Designing a nanobody against a FeoA-like domain

The target is the ferrous iron transporter FeoA-like domain-containing protein from Eggerthellaceae.

Target sequence: MGDEVMVLSEVKKNGVYHVKHLDGSDDLNRHLENLGFVPGESVTVVSRIAGNVIVNVKGSRVALSSELARNIVI

Starting nanobody, numbered sequentially along the chain: QVQLQESGGGLVAAGGSLRLSCAASGNIASIFSVGWYRQAPGKERELVASINSNGATDYADSVKGRFTISRDNAKNTVYLAMASLKPEDTAVYYCAANVPEGPGRFAGISILTQYWGQGTQVTVSS

A model of the two together, with the target as the first chain:
Amino acid sequence: MGDEVMVLSEVKKNGVYHVKHLDGSDDLNRHLENLGFVPGESVTVVSRIAGNVIVNVKGSRVALSSELARNIVI
Amino acid sequence: QVQLQESGGGLVAAGGSLRLSCAASGNIASIFSVGWYRQAPGKERELVASINSNGATDYADSVKGRFTISRDNAKNTVYLAMASLKPEDTAVYYCAANVPEGPGRFAGISILTQYWGQGTQVTVSS
Repeated sequence: MGDEVMVLSEVKKNGVYHVKHLDGSDDLNRHLENLGFVPGESVTVVSRIAGNVIVNVKGSRVALSSELARNIVI
Repeated sequence: QVQLQESGGGLVAAGGSLRLSCAASGNIASIFSVGWYRQAPGKERELVASINSNGATDYADSVKGRFTISRDNAKNTVYLAMASLKPEDTAVYYCAANVPEGPGRFAGISILTQYWGQGTQVTVSS
């Protein structure tokens, strides 16, 4: 149990965050890693709309649902 | 395959209002969301407001309560109504559309391509 766990779905401000680790299933984690969500990688939150987060990571713009963004610890 | 054209910019006194329009053409059914951005001289382009295909909206803190983004689906146009304008709002305003690239492996993850308009100048005099 982490006392200060923050997940990408919980961010309140746009800006730059850094990935700590992934908490999803093996298949989901592998897919997210292939998109660039790896420990230490910068993730720039561009927009947060109705539970969706739009981010820039590794030169790609990615929309994530809240359900999937909760698996990305920052 | 999405084209965007902004209009409605101009010179306005502080405290005044303007409404910007972003007319979309091409494969507009594919648009996930539309955002209004602004860039003042010497500053980075920043998102000021966005609206997704379901009508949900989000705003930068600096414009909340003063700017309203809306969409007219019959005209394929997104608007930015700007009220209580301040000299700090002076910038070139751009609209941008985010369009998903094909079907993803997971529901809830989409890679987006972003299409931009040419921009419209808003100048707020003090």

Every structure and binding outcome described here is a computational prediction, not a measurement.

The first candidate makes two mutations in the nanobody's CDR2, N52S and D58S. N52 rests against target I49, while D58 only grazes target R48 and I49. Predicted affinity is higher, and this becomes the best design so far. The serines keep much the same contacts, so the gain has no obvious structural explanation, and neither mutation can be credited alone.

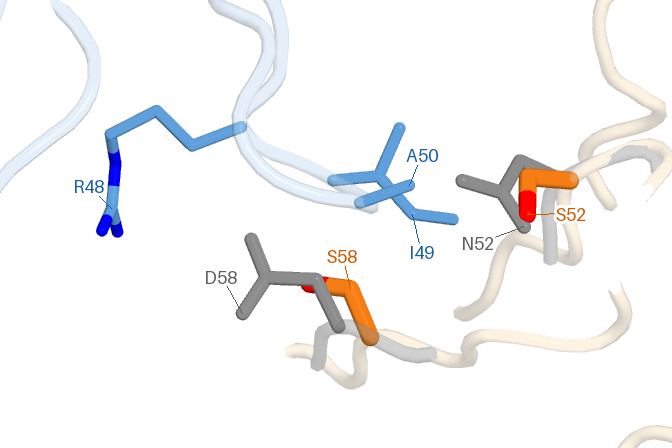
N52S and D58S near target R48, I49 and A50, with old side chains in gray, new ones in orange and target residues in blue. Only one of the repeated predictions is pictured each time, with dashes for its possible hydrogen bonds; the text goes by what most predictions agree on, which may be fewer bonds.

Next come F106Y and I111D, both in CDR3. F106 lies against D27, L28 and H31 on a target helix, and I111 meets target L35. Predicted affinity is much lower, and the pair is dropped. The model finds no reliable binding arrangement. A charged aspartate beside an oily leucine is a plausible liability, though this candidate cannot separate the two changes.

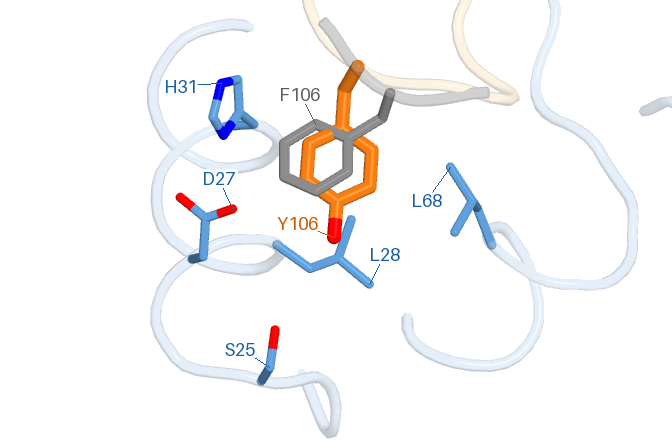
F106Y with target S25, D27, L28, H31 and L68.

F32L changes a CDR1 residue whose ring covers N52, I54 and A63 on the target's strands. The result is lower predicted affinity, so F32 stays. Leucine just brushes A63 and loses the other contacts. It is still hydrophobic, which suggests that this spot needs the reach and breadth of the ring as well.

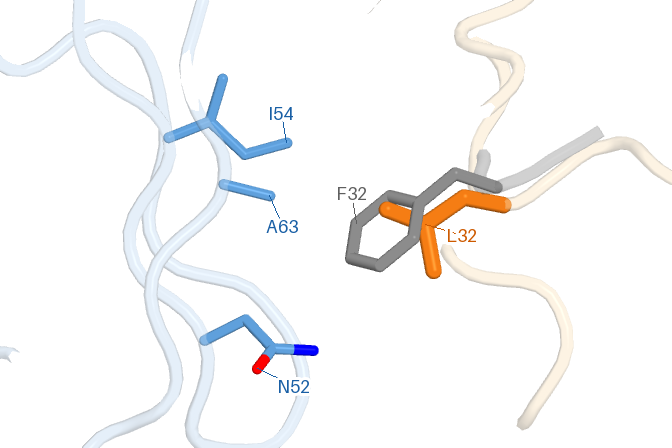
F32L with target N52, I54 and A63.

The following candidate pairs A56G in CDR2 with A107V in CDR3. A56 sits against A50 in a target loop, and A107 has only a glancing contact with target L68. Predicted affinity is about the same, and neither mutation is kept. Glycine skims I49 and A50, while valine gets no better hold on L68. Both positions seem peripheral.

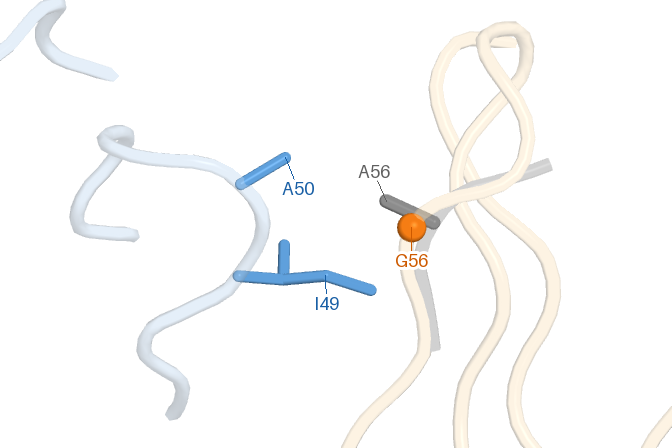
A56G with target I49 and A50.

S110Y and L112F alter the stretch of CDR3 that runs along a target strand. The backbone of S110 hydrogen-bonds to that of target A63. L112 makes a similar bond to target R61 and nestles against I54, R61 and A63. Predicted affinity comes out far lower, and the candidate is set aside.

The backbone bonds survive, F112 keeps leucine's partners, Y110 leans on A63, and nanobody L47 reaches target V46. However, nanobody F32 loses its hold on target N52, I54 and A63. The added rings may crowd it off the patch they share.

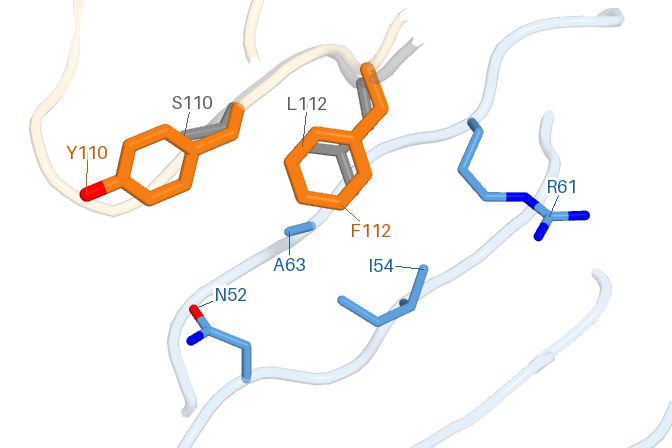
S110Y and L112F with target N52, I54, R61 and A63.

G108R puts a long, positive side chain on a CDR3 glycine whose backbone hydrogen-bonds to the backbone of target S65. Predicted affinity is much lower, so the glycine remains. No dependable pose emerges. Glycine takes up little room and permits unusual backbone angles, and the loop may need either property here.

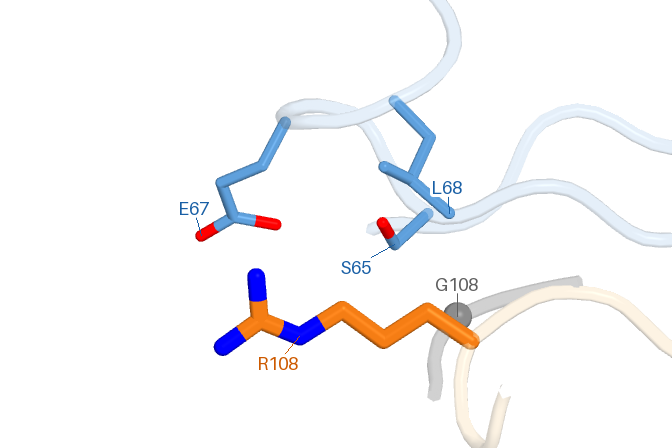
G108R with target S65, E67 and L68.

F106Y returns, now with S110T. F106 touches target D27, L28 and H31, and S110 pairs through its backbone with target A63. This candidate has higher predicted affinity and becomes the best design so far, carrying both mutations along with the CDR2 serines.

Y106 keeps the helix contacts and also reaches target L68. T110 preserves the backbone bond, and threonine's branched side chain generally favors a strand shape. Either could contribute. Since tyrosine is tolerated here, I111D looks the likelier cause of the earlier drop.

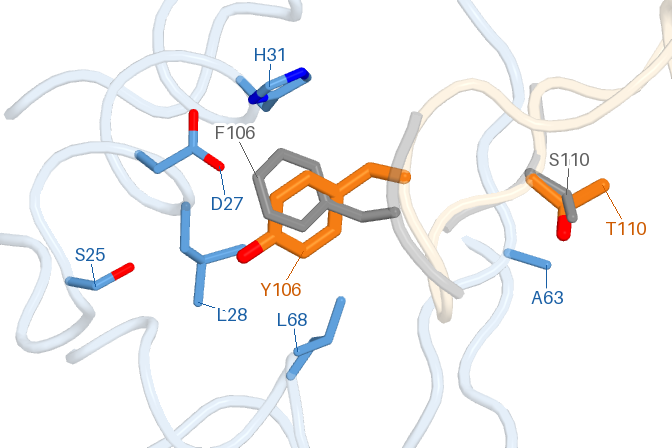
F106Y and S110T with target S25, D27, L28, H31, A63 and L68.

Another candidate combines Y106F with L112D. Y106 spans target D27, L28, H31 and L68, while L112 lies against target I54, R61 and A63. The prediction is for far lower affinity, and both mutations are discarded. The complex cannot be modelled with confidence. Phenylalanine was compatible with earlier poses, so suspicion falls on D112, which puts a charge on a largely hydrophobic patch, even with R61 nearby.

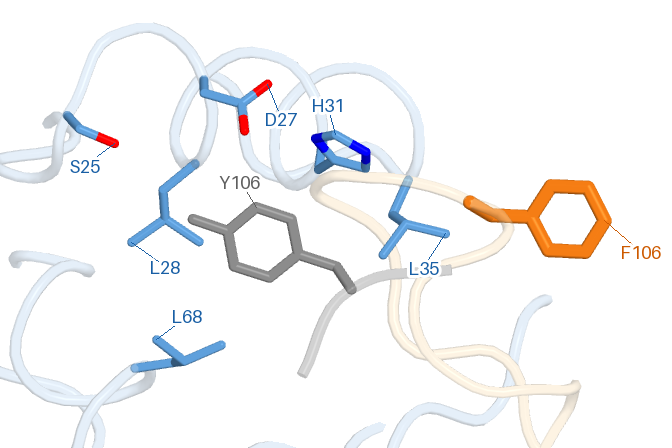
Y106F, laid onto the earlier design's pose, with target S25, D27, L28, H31, L35 and L68.

G108M and L112W enlarge the CDR3 residues whose backbones bond to target S65 and R61, respectively. Predicted affinity is again much lower, leaving the best design so far unchanged. The model settles on no convincing arrangement. Extra bulk at either site could keep the loop from lying close to the target strand.

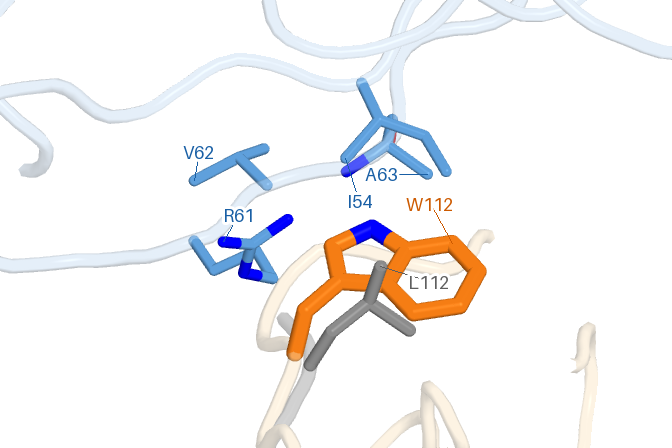
L112W, laid onto the earlier design's pose, with target I54, R61, V62 and A63.

S52T is tested with I111Q. Nanobody S52 contacts target I49, and in the current model I111 contacts target L35 and V62. Predicted affinity is essentially unchanged, so the pair is not adopted.

T52 still meets I49, and Q111 holds L35 but not V62. Elsewhere, nanobody S58 settles against target I49 and nanobody I109 against target H31, while nanobody A56 leaves target A50. Glutamine is polar but uncharged, and its methylene groups may stand in for some of isoleucine's hydrophobic surface.

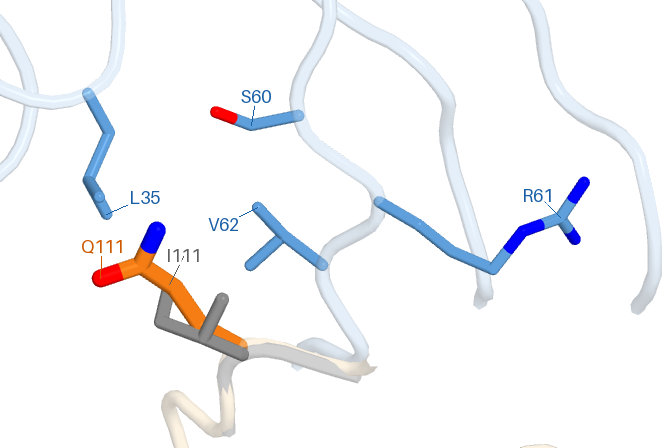
I111Q with target L35, S60, R61 and V62.

G108N places a modest polar side chain on the glycine that pairs with target S65. Predicted affinity is far lower, and the mutation is rejected.

Asparagine keeps the backbone bond, touches target S65 and L68, and hydrogen-bonds to target E67. Nanobody R105 gains a salt bridge to target D27. Y106 gives up its packing against target D27 and L68 for hydrogen bonds to D27 and the L28 backbone. The side chain at 108 appears to force a rearrangement that these new polar contacts do not pay for.

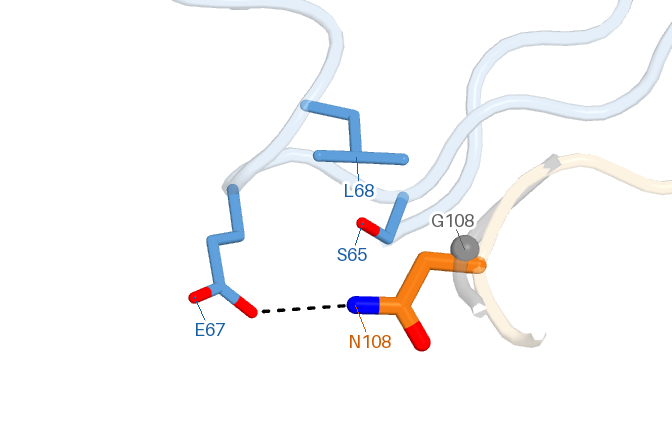
G108N with target S65, E67 and L68.

G108Y tries an aromatic ring at the same position opposite target S65. It gives much lower predicted affinity and is not kept. There is no trustworthy pose to inspect, but the result fits a site with little room for a side chain.

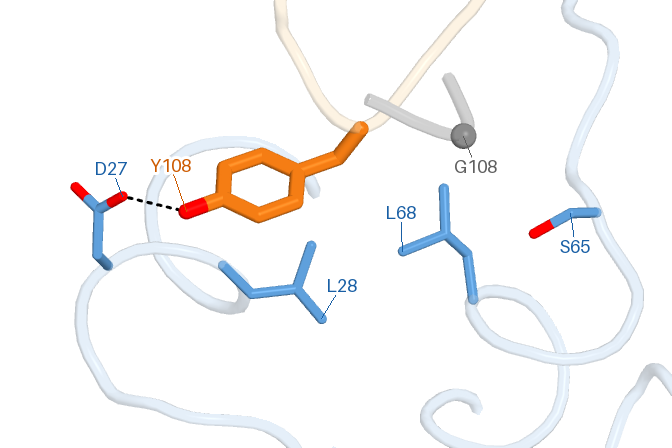
G108Y with target D27, L28, S65 and L68.

The next candidate joins F32H to G108L. F32 covers target N52, I54 and A63, and G108 bonds to the target S65 backbone. With predicted affinity far lower, both original residues stay. The model cannot place this nanobody reliably. Given the other results at 108, losing glycine could explain the whole drop, so little is learned about histidine at 32.

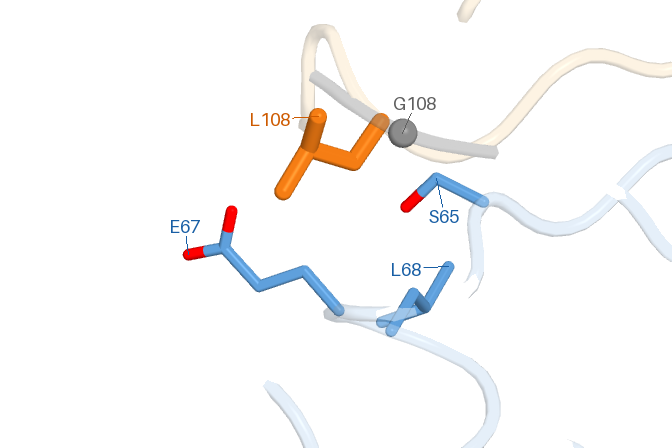
G108L with target S65, E67 and L68.

Back in CDR2, I51Y is paired with S58P. I51 lightly touches target I49, and S58 grazes target R48 and I49. Predicted affinity is lower, and the mutations go no further. Neither new residue keeps a steady target contact, although nanobody N54 gains a hydrogen bond to the backbone of target A50. A bulky ring or a rigid proline may reshape CDR2.

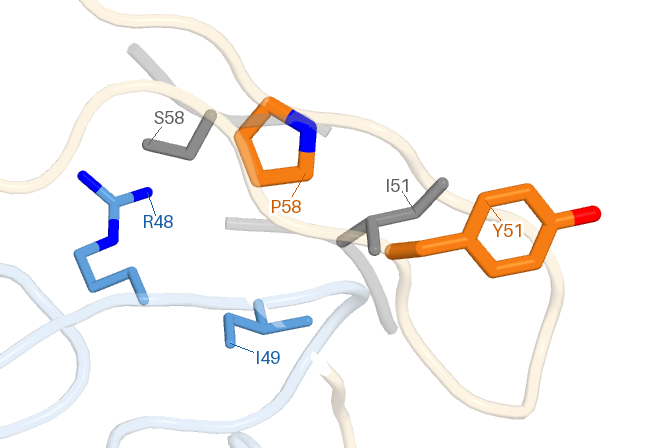
I51Y and S58P with target R48 and I49.

L112F now appears alone, replacing the leucine that sits against target I54, R61 and A63. Affinity is predicted to be much lower, so L112 is retained. This time no reliable pose is found. The mutation is costly without S110Y, which suggests that leucine's size and shape matter as well as its hydrophobicity.

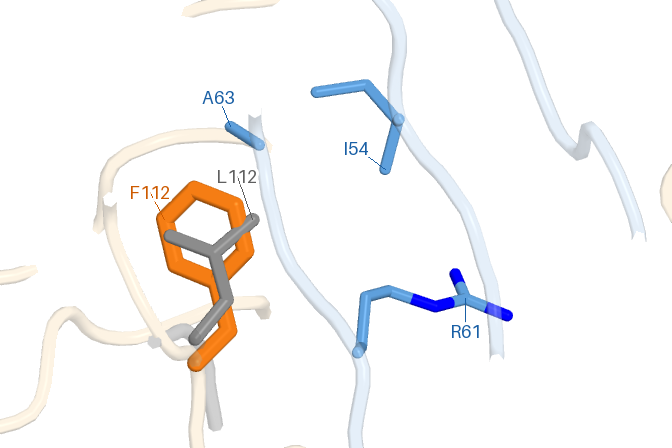
L112F with target I54, R61 and A63.

N98D changes a residue near the base of CDR3 that only brushes target I54 and R61. Predicted affinity is higher, making this the best design so far. D98 forms a salt bridge with R61, and nanobody I109 gains contact with target L32. Aspartate is almost the same shape as asparagine, so it probably supplies a complementary charge without crowding its neighbors.

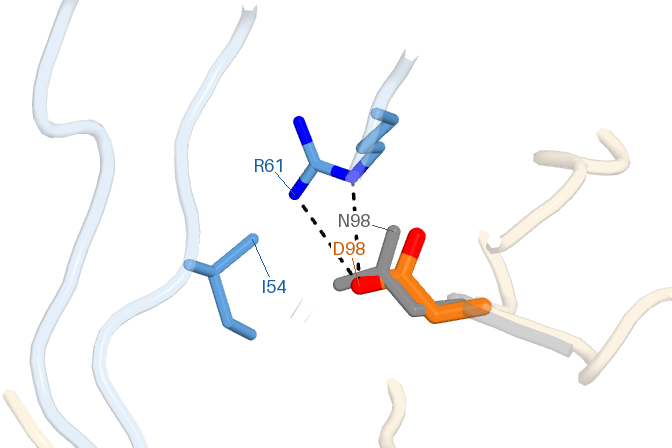
N98D with target I54 and R61.

S58D and I111D introduce negative charges in CDR2 and CDR3. S58 skims target R48 and I49, while I111 rests on target L35. The candidate has lower predicted affinity, and neither mutation is carried forward.

D58 just grazes R48, and D111 makes only faint contact with target L35, R61 and V62. Nanobody I109 shifts from target L32 to L35. Aspartate is probably too short and too costly to bury against L35, although S58D also undoes part of an earlier gain. The pose does survive here, unlike with the earlier I111D candidate, perhaps helped by the mutations adopted since.

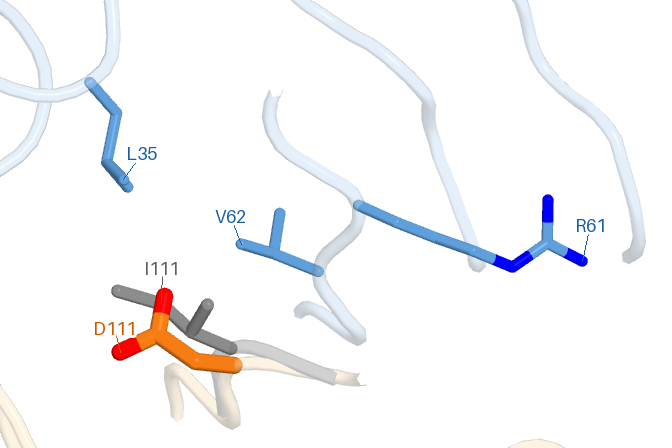
I111D with target L35, R61 and V62.

The best design overall carries N52S, D58S, N98D, F106Y and S110T. Its predicted affinity is far higher than that of the starting nanobody, and its interface is modelled with confidence.

Final sequence: QVQLQESGGGLVAAGGSLRLSCAASGNIASIFSVGWYRQAPGKERELVASISSNGATSYADSVKGRFTISRDNAKNTVYLAMASLKPEDTAVYYCAADVPEGPGRYAGITILTQYWGQGTQVTVSS

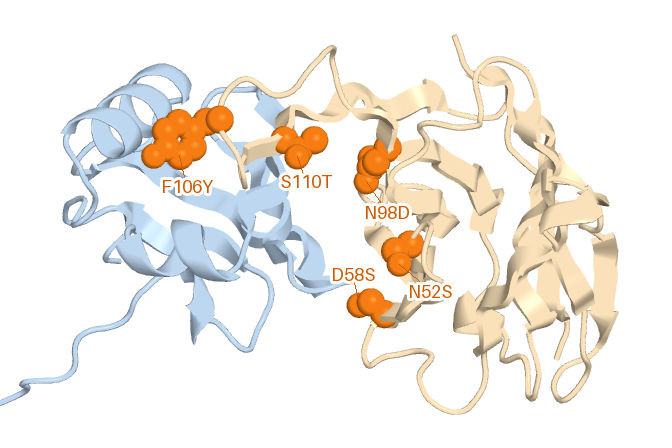
The final complex, with the target in pale blue, the nanobody in pale orange and side chains that differ from the start as orange spheres.

For this target, the predictions favor a CDR3 that lies along the exposed strand, with the backbones of nanobody residues 108, 110 and 112 bonding to target S65, A63 and R61. They strongly favor glycine at 108 and leucine at 112, with a small residue such as threonine at 110. Phenylalanine at 32 covers the adjoining patch of target N52, I54 and A63, and aspartate at 98 pairs with target R61.

On the helical side, the favored design has an aromatic residue at 106, with tyrosine reaching from target D27, L28 and H31 across to L68. Nanobody I109, which was never varied, meets target L32, L64 and L68. Position 111 faces target L35 and appears to accept isoleucine or uncharged glutamine. In CDR2, serines at 52 and 58 are favored as a pair near target I49.

The predictions argue against replacing G108, shrinking F32 to leucine, putting a ring at 112, or introducing aspartate at 111 or 112, and against combining I51Y with S58P. They favor small changes that preserve the close fit of CDR3, since added bulk can lower predicted affinity even when it creates new contacts.